# A nanobody against a Bacillus DUF7660 protein

The target was a DUF7660 domain-containing protein from Bacillus, possibly a single domain of it: MDVYELISDVDSKEKLLEFLFHLQKDFKENQDEWENITLEDYLESMEAWVNDCEGSYQNRGEEMPKNISWGFIAQVLLAAAHYE

The starting binder was a nanobody: QVQLVESGGGLVQAGGSLRLSCAASGNILSLYAMGWYRQTPGSQRELVATIFLIDGIPAGNTNYVDSVKGRFTISGDNAKNTVYLQMSSLKPEDTAVYYCNLEQIIRGTGELISYWGQGTQVTVSS

Predicted starting complex, target first:
């Protein structure tokens, strides 16, 4: 089970904790697949994704969530590793 | 800079199935979405299904237009940058040109950049 298999099912605290465990594992084992590997780059990417992500929802015919879900938290954390 | 190649369209009888494929190549960013849209003459393109990807691996929600829910499934495989649309229980109203789409958000501006394939014809006879 890896972070990419888990991301679509993060709908609870328990699922987010499982996701976070595997995210840390992914950083350690597959760091060369990450675009943003320093804390500074990761945090900057996270800010950029949160700023920019509404467009992704609108293009898919979805609304930006008014309330933050467990899944949205997981999405931000995974996107921050890769957003370029 | 991004090229999309669709395949799998054709003529099929109502109730039948088809599987569309879309292979993406070029300078693709790590985070992107792919999807299928369809269009009949005189109409705007309609969203059919979308899937979110990281480095070619499905990594998020799938979305479908209501008229295809339960009949169509969008997926990607572990082969990078390829997505599929499995179409089942096809109806004459599914007849259209199906276009593959890839979209990326430009960091800094939040602007969406979309790429489109040439389209593949799906014709469902009654």
């Amino acid at each position: 089970m890896d972070v990419y298999e888990l991301i679509s099912d993060v709908d609870s605290k328990e699922k987010l904790l499982e996701f976070l465990f595997h995210l840390q594992k992914d950083f350690k084992e597959n760091q060369d697949e990450w675009e943003n590997i320093t804390l500074e780059d990761y945090l900057e990417s996270m800010e950029a994704w949160v700023n920019d992500c509404e467009g992704s929802y609108q293009n898919r015919g979805e609304e930006m969530p008014k309330n933050i879900s467990w899944g949205f938290i997981a999405q931000v954390l995974l996107a921050a590793a890769h957003y370029e | 800079q991004v090229q999309l190649v669709e395949s799998g369209g054709g003529l099929v009888q109502a109730g039948g199935s088809l599987r569309l494929s879309c292979a993406a190549s070029g300078n693709i960013l790590s985070l992107y979405a792919m999807g299928w849209y369809r269009q009949t003459p005189g109409s705007q393109r309609e969203l059919v299904a979308t899937i979110f990807l990281i480095d070619g691996i499905p990594a998020g929600n799938t979305n479908y237009v209501d008229s295809v829910k339960g009949r169509f499934t969008i997926s990607g495989d572990n082969a990078k940058n390829t997505v599929y649309l499995q179409m089942s229980s096809l109806k004459p109203e599914d007849t259209a040109v199906y276009y593959c789409n890839l979209e990326q958000i430009i960091r800094g501006t939040g602007e969406l950049i979309s790429y489109w394939g040439q389209g593949t014809q799906v014709t469902v006879s009654s």

The site was largely helical. In the starting model, target Y4, W49, L78, A79, H82 and Y83 met hydrophobic binder side chains, alongside the polar target residues S56, N59, R60 and E84. Numbering runs sequentially along each chain rather than following an antibody scheme.

All structures and binding outcomes here were computed, not measured. Each round mutated the incumbent, the best binder so far, and was compared with it.

## Round 1: L31R+I105L

L31R+I105L left predicted binding about the same. L31 in CDR1 had packed against target W49, A79, H82 and Y83, and I105 in CDR3 against W49, D52, S56 and Y83. The variant docked differently, with R31 on target L17 and L105 on F21, Q24 and K28, so the tie did not show that the original site tolerated either mutation. The starting binder stayed.

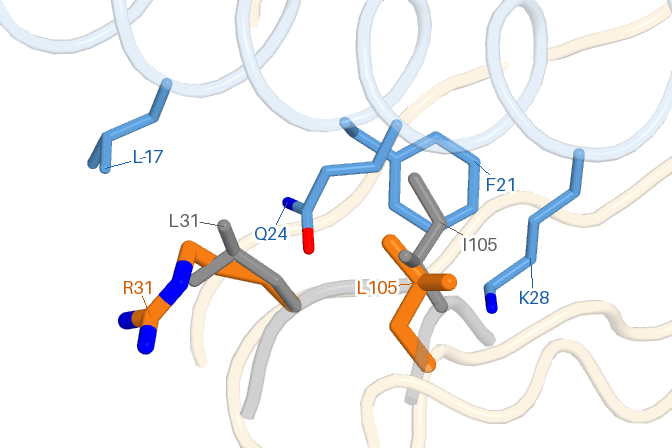
L31R+I105L near target L17, F21, Q24 and K28, with the old binder overlaid on the variant's pose (old side chains gray, new orange, target blue). Only one of the repeated predictions is pictured each time, with dashes for its possible hydrogen bonds; some don't hold up in repeat predictions, and the text doesn't count them.

## Round 2: D55P+L112Y

D55P+L112Y brought a large predicted loss. D55 in CDR2 had sat near the like-charged target E33, and L112 in CDR3 against target G55 and N59. Removing repulsion might have helped, but proline restricts the backbone and tyrosine needs more room. No reliable pose emerged to separate these effects.

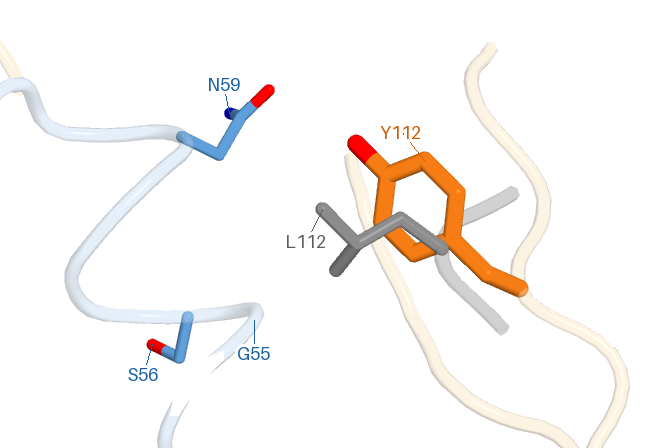
L112Y overlaid on the earlier pose, near target G55, S56 and N59.

## Round 3: I54T+I105V

With I54T+I105V, the modelled interaction got weaker. I54 in CDR2 had rested on target Y4, L78 and H82. Both mutations trimmed hydrophobic side chains, plausibly costing packing, though the variant could not be placed with confidence.

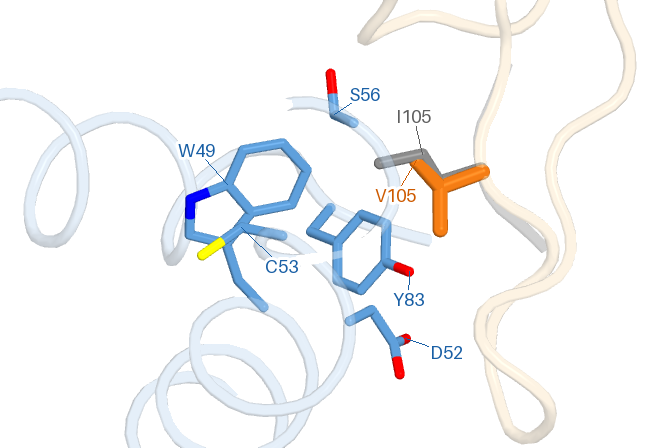
I105V beside target W49, D52, S56 and Y83.

## Round 4: L29A+L31K

L29A+L31K was computed to be strongly unfavorable. In CDR1, alanine shortened the side chain that had touched target E84, while lysine put a charge where leucine had met an aromatic patch. Burying that charge could be costly, but no dependable pose was found.

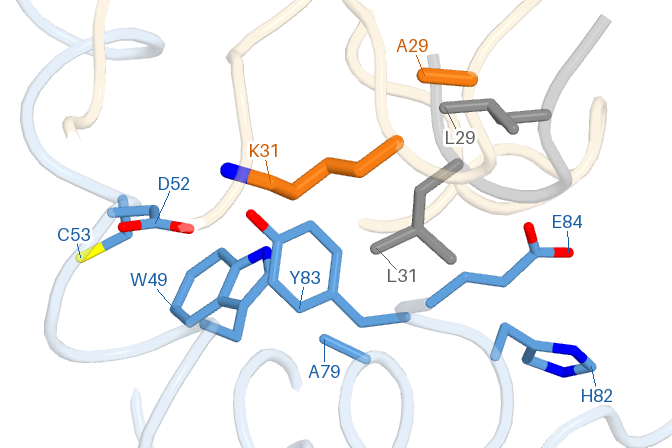
L29A+L31K with target W49, A79, H82, Y83 and E84.

## Round 5: I54Y+G110N

The I54Y+G110N variant was predicted to bind worse. Tyrosine added bulk where I54 had fitted, and asparagine replaced a flexible CDR3 glycine that only grazed target D52. With the pose uncertain, the cause remained open.

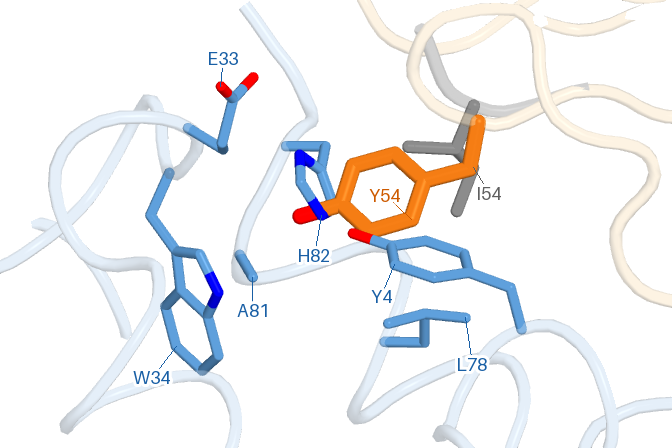
I54Y overlaid on the earlier pose, near target Y4, L78 and H82.

## Round 6: I54S+L112F

I54S+L112F made little predicted difference. The binder again shifted: S54 had no lasting target contact, and F112 lay against target F21 and K25 instead of G55 and N59. This alternative arrangement did not displace the starting binder.

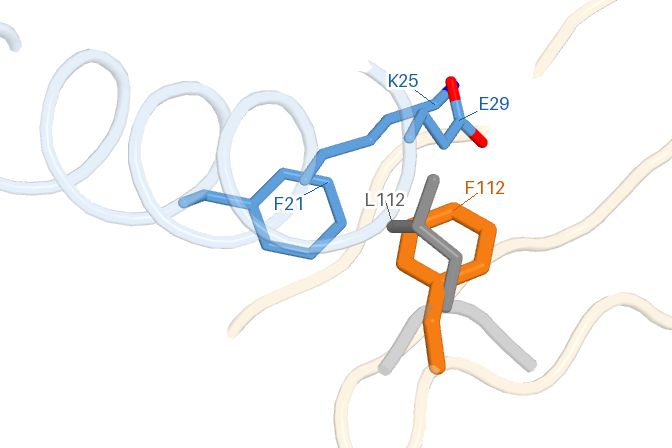
L112F near target F21, K25 and E29, with the old binder overlaid on the variant's pose.

## Round 7: A33E+T50Y

A33E+T50Y produced a predicted gain. In CDR1, A33 had made no stable contact, whereas the binder's new E33 formed a salt bridge with target R60 and a hydrogen bond to S56. In CDR2, Y50 kept threonine's packing on R60 and added hydrogen bonds to target R60 and E62. Binder D55 also lost its close approach to target E33.

A carboxylate and an aromatic ring both suit arginine, which may explain the result, although neither mutation was tested alone. The variant became the incumbent.

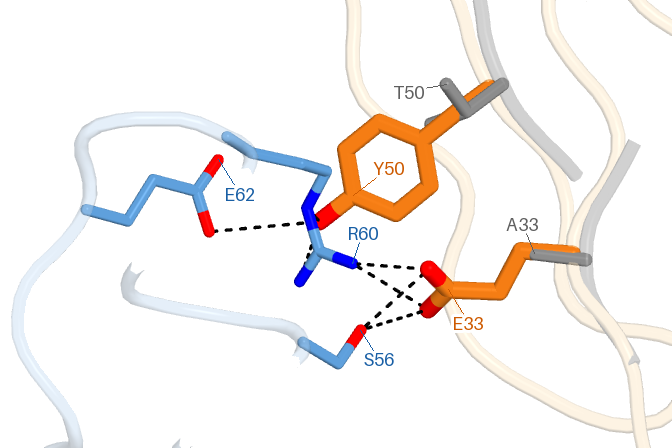
A33E+T50Y with target S56, R60 and E62.

## Round 8: Y50S+R107K

Predicted binding was weaker with Y50S+R107K. S50 scarcely reached target R60 and lost tyrosine's hydrogen bonds, while framework N63 lost its bond to target E62. In CDR3, K107 kept arginine's bond to the target Y83 backbone and gained one to S45, but gave up those to N36 and the E84 backbone. Either thinned network could have contributed.

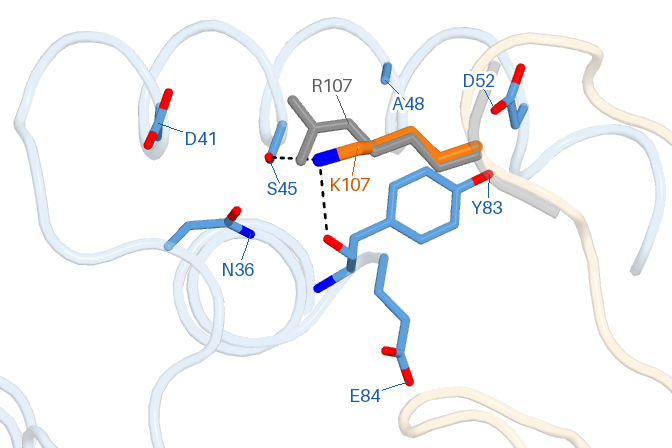
R107K among target N36, S45, A48, Y83 and E84.

## Round 9: I54Q+A59I

I54Q+A59I led to a large predicted loss. Both CDR2 positions had packed on target Y4. A polar amide at one and extra bulk at the other may have spoiled that fit, but the model settled on no convincing pose.

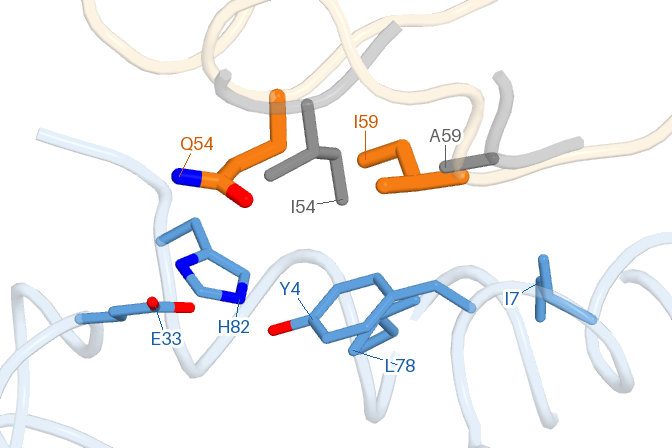
I54Q+A59I near target Y4, I7, L78 and H82.

## Round 10: L31G+I57T

L31G+I57T made the modelled interaction much weaker. Glycine removed the side chain that had packed against target W49 and its neighbors, and threonine added polarity where I57 in CDR2 had met target Y4. Lost hydrophobic contact was a plausible cause, with no trustworthy pose to confirm it.

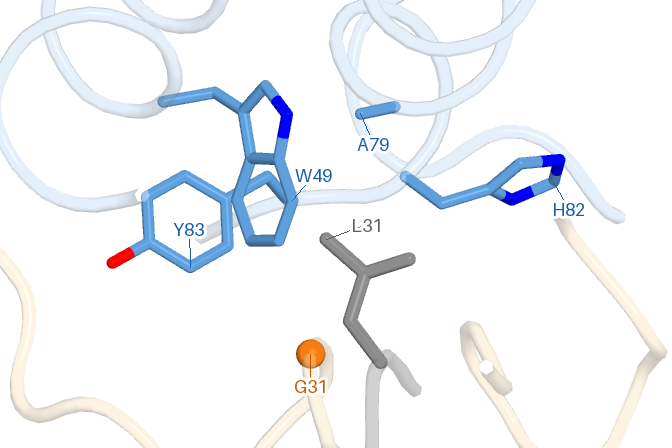
L31G facing target W49, A79, H82 and Y83.

## Round 11: L29N+S114D

The L29N+S114D variant was predicted to bind better. N29 still packed on target E84. In CDR3, where S114 had lacked a consistent partner, D114 hydrogen-bonded to target N59, and binder E103 gained packing and a hydrogen bond with target S56.

These additions may have outweighed the costs: binder S30 lost packing on target H82 and a hydrogen bond to E84, and binder D55 again approached target E33. Both mutations were carried into the new incumbent.

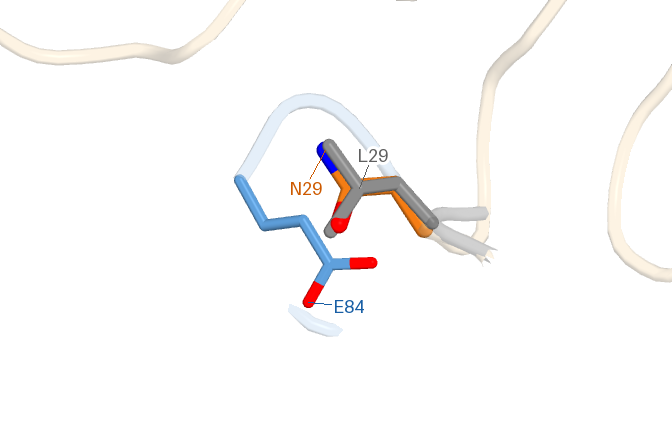
L29N beside target E84.

## Round 12: F52L+L112S

F52L+L112S was computed to be highly unfavorable. F52 in CDR2 had packed on target W49, but leucine contacted Q75 instead. S112 left target G55 and only brushed N59. Giving up both an aromatic pairing and leucine's packing probably contributed.

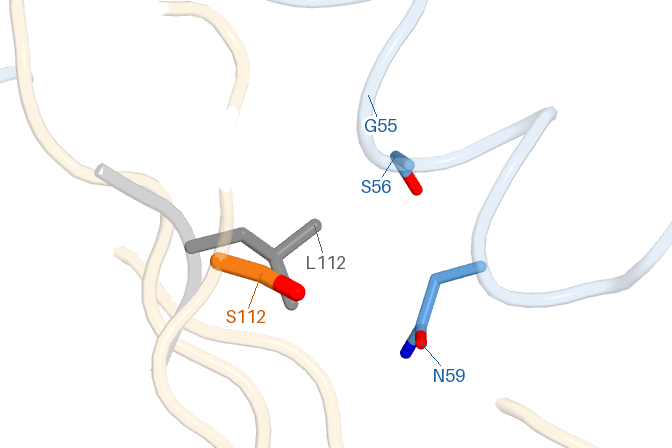
L112S near target G55, S56 and N59.

## Round 13: D55S+D114E

D55S+D114E gave a predicted loss. S55 removed the like-charge pairing with target E33 and lightly touched H82, while the longer E114 still bonded to target N59. These contacts did not explain the decline. Elsewhere, binder I54 and A59 left target Y4, which may have mattered more.

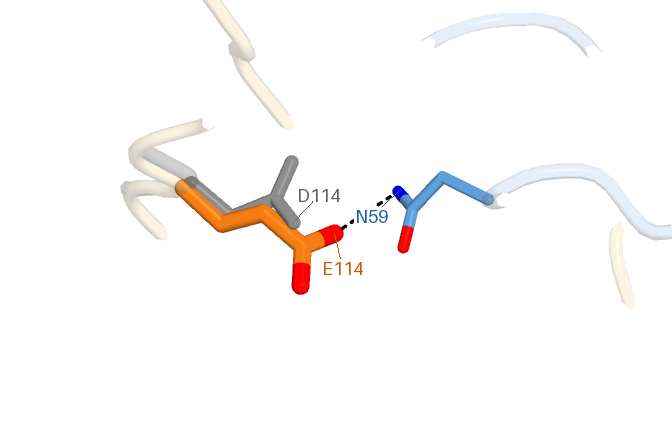
D114E beside target N59.

## Round 14: I105P+I106L

The modelled interaction weakened with I105P+I106L. P105 kept isoleucine's packing on target Y83 but lost D52, and L106 remained peripheral. Proline may have reshaped CDR3. In CDR1, binder N29 and the S30 backbone also lost contacts with target E84.

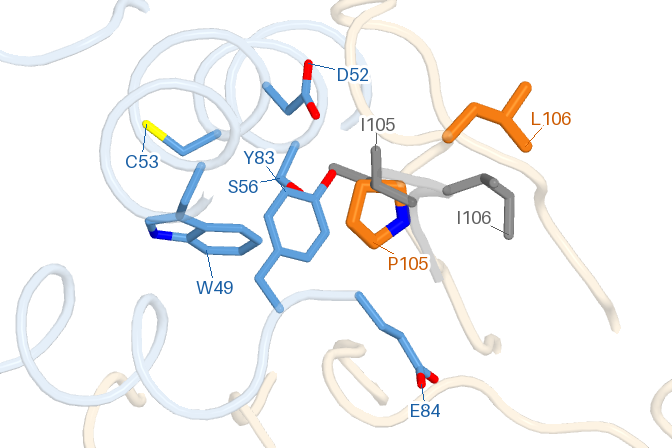
I105P+I106L near target W49, D52, Y83 and E84.

## Round 15: I54V+L112Q

Predicted binding was far weaker with I54V+L112Q. The shorter V54 retained target Y4 and H82 but no longer reached L78. Q112 exchanged leucine's packing for a hydrogen bond to the target G55 backbone, apparently too little compensation. Binder E103 also lost target S56.

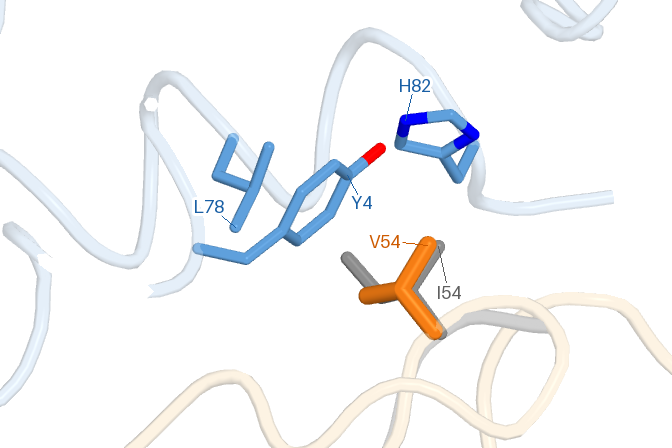
I54V with target Y4, L78 and H82.

## Round 16: F52T+E103S

F52T+E103S was predicted to bind worse. T52 lost the packing on target W49 and barely met R60. S103 kept a hydrogen bond to target N59 but lacked glutamate's contacts with S56. Binder L31 also slipped from target H82 and Y83, suggesting wider loosening.

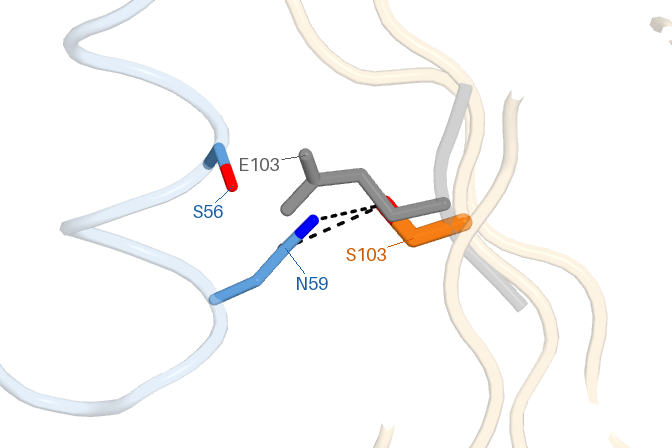
E103S beside target S56 and N59.

## The final design

The best design came from round 11 and carried L29N+A33E+T50Y+S114D: QVQLVESGGGLVQAGGSLRLSCAASGNINSLYEMGWYRQTPGSQRELVAYIFLIDGIPAGNTNYVDSVKGRFTISGDNAKNTVYLQMSSLKPEDTAVYYCNLEQIIRGTGELIDYWGQGTQVTVSS

It was predicted to bind far better than the starting nanobody, with moderate confidence in the modelled interface.

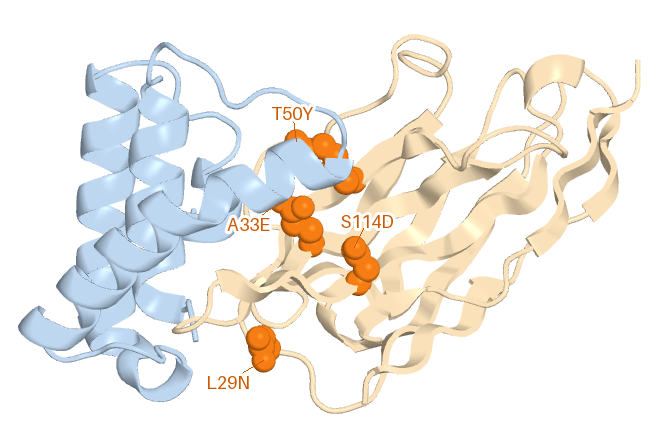
The final complex, with the target pale blue, the binder pale orange and the mutated side chains as orange spheres.

## What this target wants

The predictions favored hydrophobic packing flanked by polar contacts, although paired mutations left individual contributions uncertain. Binder L31 and F52 covered target W49, I54 met target Y4, L78 and H82, I105 rested on target Y83, and L112 lay against target G55 and N59.

Around these, the models preferred acidic E33 and aromatic Y50 facing target R60, with carboxylates at binder positions 103 and 114 accepting hydrogen bonds from target N59. Binder R107 bonded to the backbone of the target's last residues and, in the final model, formed salt bridges with target D41 and E44.

The predictions argued against shrinking, enlarging or adding polarity to the hydrophobic anchors at 31, 52, 54, 105 and 112. Variants altering them either lost predicted binding or tied in a different pose, and pairs that removed the charge of binder D55 brought no predicted benefit.